Side-chain changes in a minibinder directed at Thermoflavifilum cytochrome c

The target is cytochrome c from Thermoflavifilum: MKKILWTGATAVVLGLLAACGGNSSNQSAATSGPVSNASSATTATAPSASTASSASSAVEKGQELFQANCSACHRIHEKLIGPPLAGVTKIRSKQWLYNWIRNSQAVINSGDTAAINLYKEYNQVQMTPFPQLSNEDIDNILAYIDAQSGQQ

The starting design is a minibinder of 93 residues: SPKERFEKRKKTAKKMLKKYMEYYKKEGDKDSLALYKLLKKIYDELDKKENPDDIKEFFDELFEELEKLDISENARLMLRAILMHMYIVLVLQ

Predicted starting complex, target first:
Amino acid sequence: MKKILWTGATAVVLGLLAACGGNSSNQSAATSGPVSNASSATTATAPSASTASSASSAVEKGQELFQANCSACHRIHEKLIGPPLAGVTKIRSKQWLYNWIRNSQAVINSGDTAAINLYKEYNQVQMTPFPQLSNEDIDNILAYIDAQSGQQ
Amino acid sequence: SPKERFEKRKKTAKKMLKKYMEYYKKEGDKDSLALYKLLKKIYDELDKKENPDDIKEFFDELFEELEKLDISENARLMLRAILMHMYIVLVLQ
């Protein structure tokens, strides 16, 4: 039987497979996610107890949402299909992340330079849109990412 | 076991599908209802798929169907990305 060749889905699937498991799919990944220089030197800012309690609840909800929606394509500290996510809240505004997570294609189509560069850098693989996620859902996901990054 | 992991992948995929279906049904415009219909087809058929090879054959058909839908290009791009994500969850995870 001849294999059916459909360029859109087949190309994306093959690219994702290569990026997903192998060490041979490594790129010079260091792109828009530098873990950066957030202050390993400061012991200054301890969160308050009430803030810590709220953050813990958000982190738990965020972990669940991350595992259900994000972990197939993302890791916190290393590249998978998409970029590593450590420190992303330090380099993108929350409003940008809301728009991106809900509909990355709309952000790209608007001419946003960061979105276009990210899209090109990751081989024009479309990030899945999540229009159903509320701002609170996304805040919880970001709280989980921050906790796993080792920075507040 | 491999069978237990595949069943878990299907459960995860169905949870995601349910959220998308609820969203697009509520949106109610022509493109959203077309997306809902295809996503519902996946939701209804997943329990009949017993192994990843069944998923591969099913999704080949779905991607061909997606390219023929009478929807805007923005909606087609969104659906293609969703289908690819479901495929990753079901086959590659």

The site consists largely of target loops, notably the stretch from Thr128 to Gln132. Lys19, Tyr20 and Tyr23 of binder helix 1 lie against this stretch, as do Met78, Ile82 and His85 of helix 4. Helix 4 also reaches target Gln105 and Ile81, while binder Gln93 meets target Ala72. All structures and binding effects described here come from computation, not measurement. Each candidate is made from, and compared with, the best design so far, called the reference.

Incorporating Tyr23Leu/His85Met is predicted to reduce affinity sharply. In the starting design, binder Tyr23 rests against target Pro131 and Gln132, while binder His85 hydrogen-bonds to target Thr128 and contacts Phe130. Both rings are removed, and methionine is a poor substitute for a hydrogen-bonding imidazole. The candidate cannot be placed reliably on the target, and the two effects cannot be separated here.

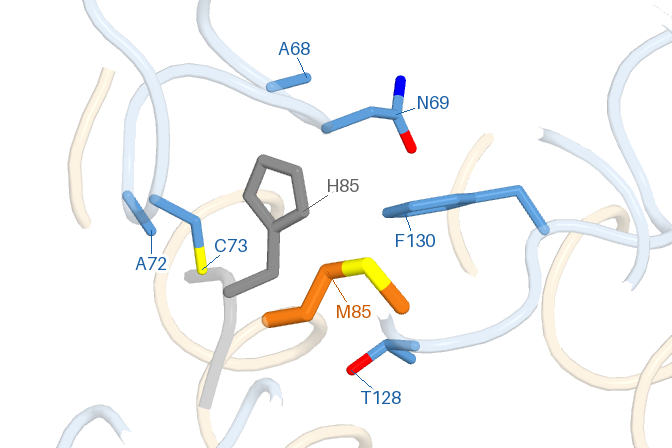
Binder change His85Met beside target Thr128 and Phe130, with the old side chain gray, the new one orange and target residues blue. These views use one predicted model apiece and draw its polar contacts as dashes; the text goes by what most predictions agree on, which may be fewer bonds.

When Tyr23Leu/Leu77Ala/Ile88Asn is introduced, predicted binding is greatly weakened. Besides losing the tyrosine ring, the binder gives up most of the side chain that meets target Gln105 and puts an amide where its Ile88 met target Ile81. Lost nonpolar contact is a plausible cause, although no dependable model of the complex emerges.

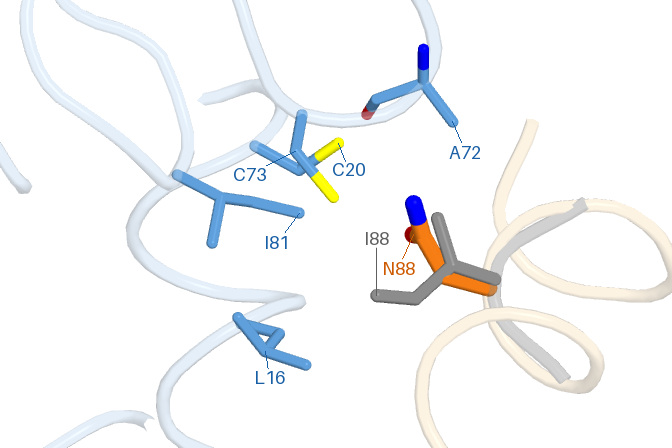
Binder change Ile88Asn, overlaid on the earlier design's pose, near target Ala72, Cys73 and Ile81.

Candidate Ile82Met is computed to lower affinity. The branched isoleucine in helix 4 sits against target Pro129, whereas the more flexible methionine only grazes Thr128 and Pro129. Binder His85 also loses its hydrogen bond to target Thr128, suggesting that the fit at position 82 can affect the next helical turn.

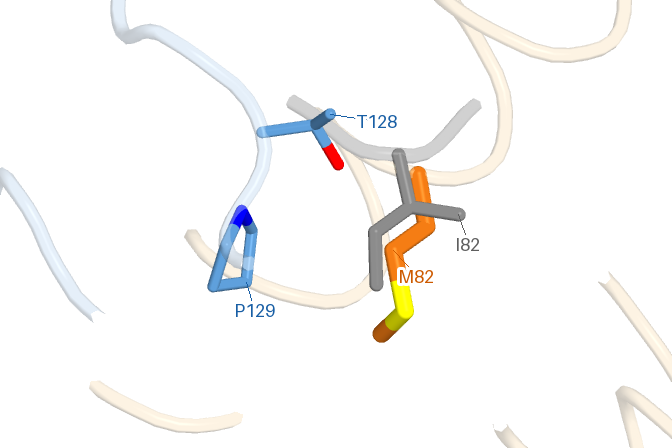
Binder change Ile82Met with target Thr128 and Pro129.

The modelled binding of Tyr24Leu/Leu77Met/Gln93Arg parallels that of the reference. At the binder's terminus, Arg93 hydrogen-bonds to the backbone of target Ala72 and reaches Leu80. Binder Met77 keeps the contact with target Gln105, and position 24 loses a marginal one with target Pro131. Elsewhere, binder Met78 gains contact with Pro131 as binder Ile82 leaves Pro129. Gains and losses may cancel, and the changes are not kept.

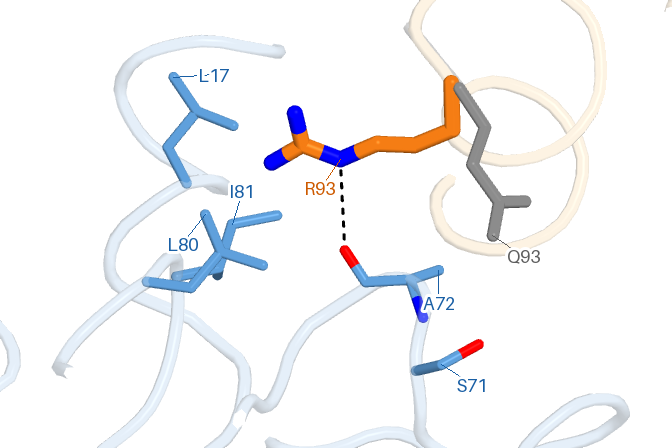
Binder change Gln93Arg with target Ser71, Ala72 and Leu80.

For Phe59Trp/Ala81Asn, the prediction is much weaker binding. Binder Phe59, in helix 3, only brushes target Trp6, and binder Ala81, in helix 4, lightly touches the target loop from Gln126 to Pro129. Both replacements are larger and might crowd their surroundings, but there is no reliable bound structure to confirm this.

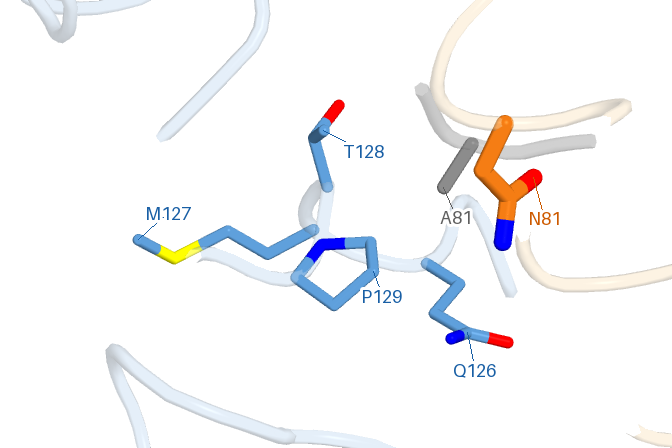
Binder change Ala81Asn with target Gln126, Met127, Thr128 and Pro129.

Incorporating Met78Asn is expected to boost affinity. The asparagine in helix 4 preserves the methionine's contact with target Pro129 and adds a hydrogen bond to target Gln126. A short amide appears to suit this polar edge of the loop, and the candidate becomes the reference.

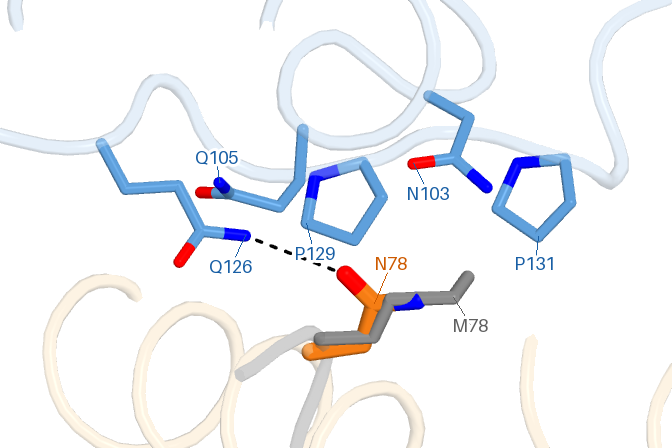
Binder change Met78Asn with target Gln105, Gln126 and Pro129.

When Ala81Phe is introduced into this reference, modelled binding is severely weakened. The phenylalanine still touches target Gln126, its backbone hydrogen-bonds to target Thr128, and binder Thr12 and Met16 gain contact with target Ala68. However, the bond from binder Asn78 to Gln126 disappears. The bulky ring probably disturbs a close fit that the added contacts cannot replace.

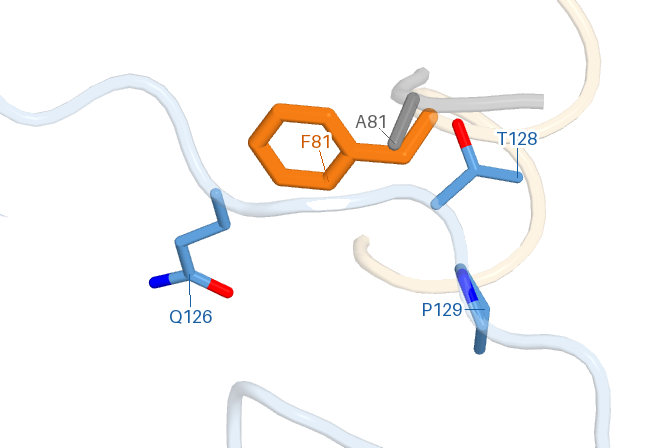
Binder change Ala81Phe with target Gln126, Thr128 and Pro129.

Candidate Asn78Gln/Ala81Ser is predicted to lower affinity substantially. Binder Gln78 stays against target Pro129 but makes no hydrogen bond to Gln126, and binder Ser81 only skims the loop. Although both changes are conservative, an extra methylene may misplace the amide, and a hydroxyl may fit poorly where alanine sat.

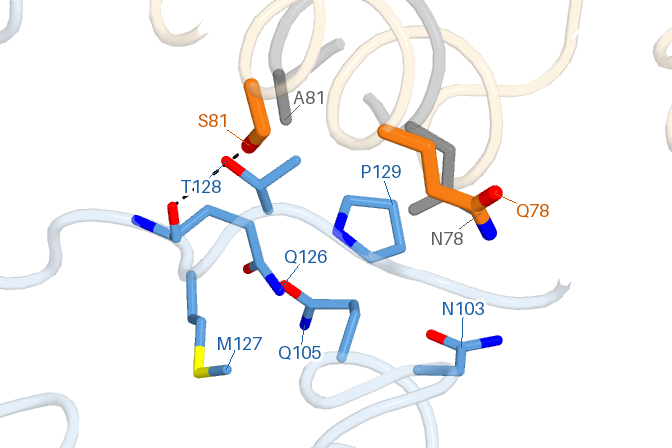
Binder changes Asn78Gln/Ala81Ser with target Gln126, Thr128 and Pro129.

The computed binding of Asn78Asp/Ala81Asp falls far below that of the reference. Both binder positions previously met target Gln126, and no credible arrangement of the complex is now found. Aspartate lacks asparagine's side-chain hydrogen-bond donor, and burying neighbouring negative charges against an uncharged loop is likely to be costly.

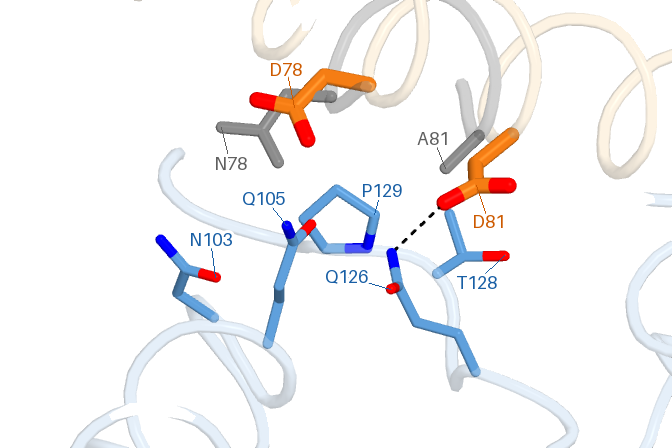
Binder changes Asn78Asp/Ala81Asp with target Gln105, Gln126 and Pro129.

For Tyr20Pro/Tyr23Arg, the prediction is a large loss of binding. In the reference, both binder tyrosines lie against target Pro131 and Gln132, and Tyr20 hydrogen-bonds to the backbone of target Pro129. Proline may distort helix 1, while arginine replaces an aromatic face with a flexible, charged chain. The candidate's placement is too uncertain to test either explanation.

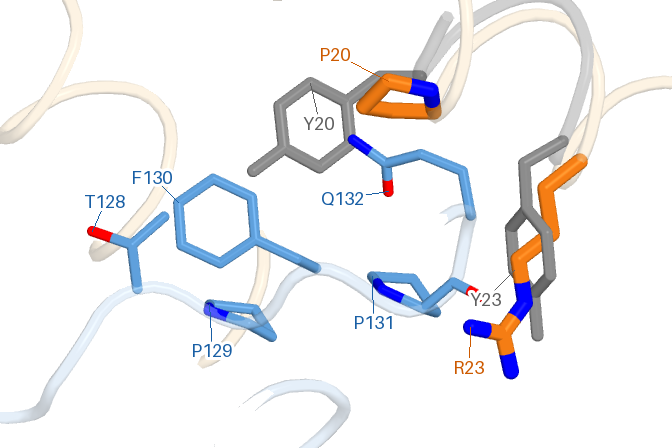
Binder changes Tyr20Pro/Tyr23Arg, overlaid on the earlier design's pose, with target Pro129, Pro131 and Gln132.

Incorporating Tyr23Phe is predicted to leave affinity essentially unchanged. Phenylalanine maintains the contacts with target Pro131 and Gln132, so the hydroxyl seems dispensable. The reference retains tyrosine.

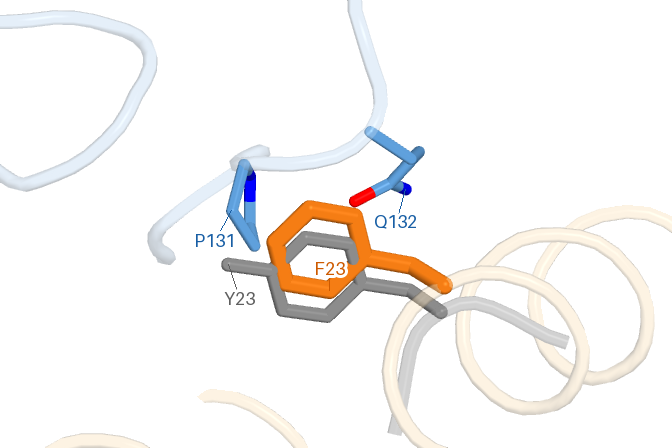
Binder change Tyr23Phe with target Pro131 and Gln132.

When Tyr23Leu is introduced alone, computed binding is far weaker. Leucine touches target Pro131 but loses Gln132, and new contacts from binder Ile88 and Leu92 to target Val13 and Leu14 do not compensate. Together with the phenylalanine result, this suggests that position 23 needs a flat aromatic ring, a common partner for proline. This change could also account for the earlier losses in candidates carrying it.

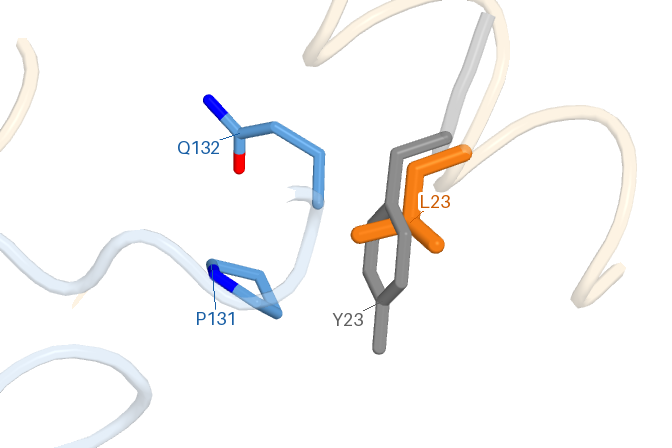
Binder change Tyr23Leu with target Pro131 and Gln132.

Candidate Leu66Phe/Leu77Asn is computed to enhance affinity. Binder Asn77 remains against target Gln105 and adds a hydrogen bond that leucine's side chain cannot make, while binder Ile88 gains contact with target Val13. Position 66, in helix 3, has no persistent target contact before or after. The amide pairing is the more visible explanation, though Phe66 might act within the binder. Both changes are carried forward.

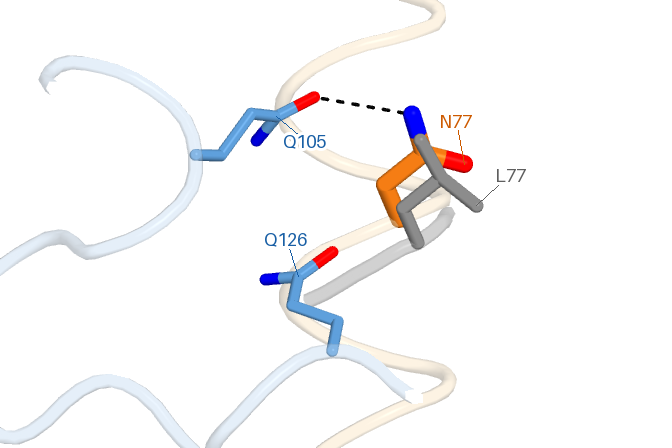
Binder change Leu77Asn with target Gln105 and Gln126.

In predicted binding, Met16Ser/Tyr87Leu underperforms the new reference. Binder position 16 touches the target only lightly with either side chain, and Leu87 preserves the tyrosine's contact with target Trp6. Binder His85, however, trades its hydrogen bond with target Thr128 for one with the backbone of target Asn69. As with Ile82Met, losing the Thr128 bond may contribute.

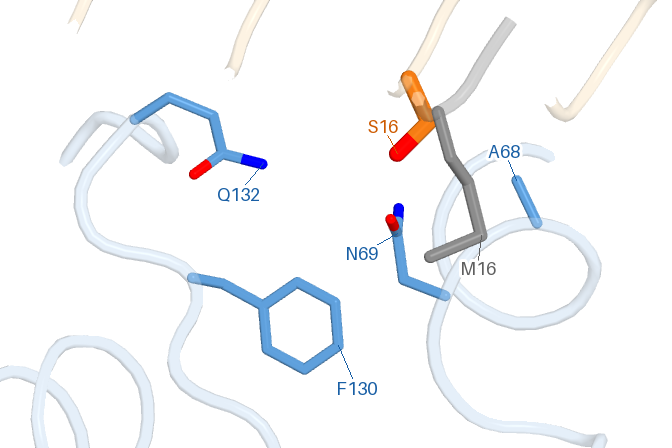
Binder change Met16Ser with target Ala68, Asn69, Phe130 and Gln132.

For Tyr24Leu/Glu73Tyr/Asn77Pro, the prediction is greatly reduced binding. Proline removes the hydrogen bond to target Gln105 and may strain helix 4, while binder positions 24 and 73 lose their faint target contacts. The binder shifts, and although its Asn78 gains a bond to target Asn103, its Phe63, Ala81 and Met84 part from target Trp6, Gln126 and Val13, respectively.

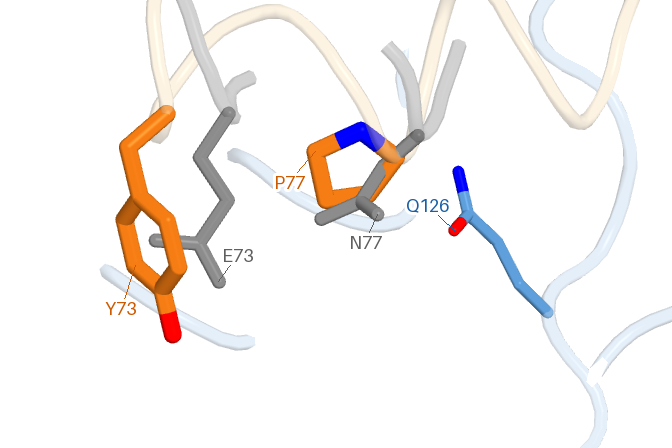
Binder changes Glu73Tyr/Asn77Pro near target Gln126, with the old binder overlaid on the new pose.

Incorporating Tyr20Phe/Phe63Arg/Met84Phe is expected to raise affinity. Binder Phe20 gives up the hydrogen bond to target Pro129 and lies against Phe130 and Gln132. Binder Arg63 lacks the former contact with target Trp6, and binder Phe84 meets target Val125 instead of Ala9 and Val13. The binder moves, with its Ile88 and Leu92 also leaving target Val13 and Leu17. Aromatic packing on the loop may be worth more than contact with the target's N-terminal segment, but no single change can be credited. All three are kept.

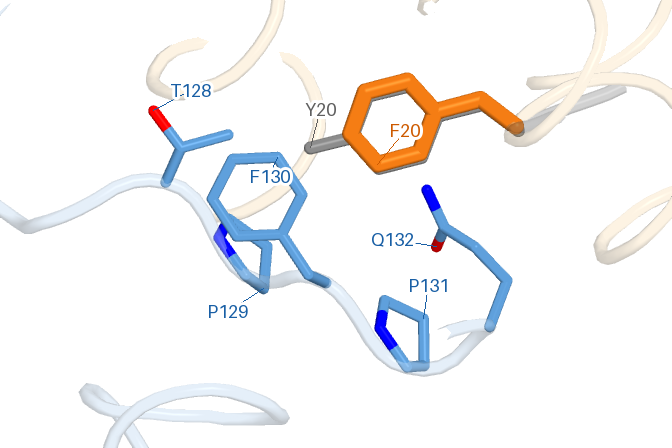
Binder change Tyr20Phe with target Pro129, Phe130 and Gln132.

This candidate is the best overall, combining Tyr20Phe/Phe63Arg/Leu66Phe/Leu77Asn/Met78Asn/Met84Phe. It has a confidently modelled interface and is predicted to bind far better than the starting design.

Its sequence is: SPKERFEKRKKTAKKMLKKFMEYYKKEGDKDSLALYKLLKKIYDELDKKENPDDIKEFFDELREEFEKLDISENARNNLRAILFHMYIVLVLQ

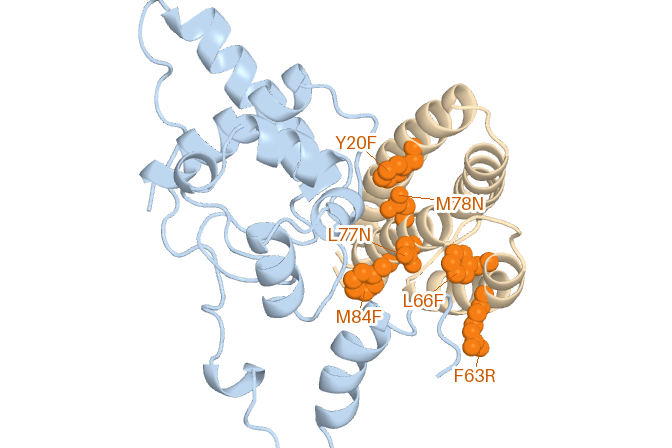
The final complex, with the target pale blue, the binder pale orange and side chains that differ from the start as orange spheres.

The predictions favor a binder that engages the target loop from Val125 to Gln132 with both aromatic and polar groups. On helix 1, they favor tyrosine or phenylalanine at position 23, against target Pro131 and Gln132, and a ring at position 20. On helix 4, they favor asparagines at 77 and 78 to pair with target Gln105 and Gln126, a small alanine at 81, and His85 bonded to target Thr128. Nonpolar side chains at binder positions 84 and 88 appear to suit target Val125 and Ile81, although neither is varied alone. The predictions argue against leucine at 23, bulk at 81 and methionine at 82 and, from combined changes only, against lengthening or charging residue 78 or placing proline in the contacting helices.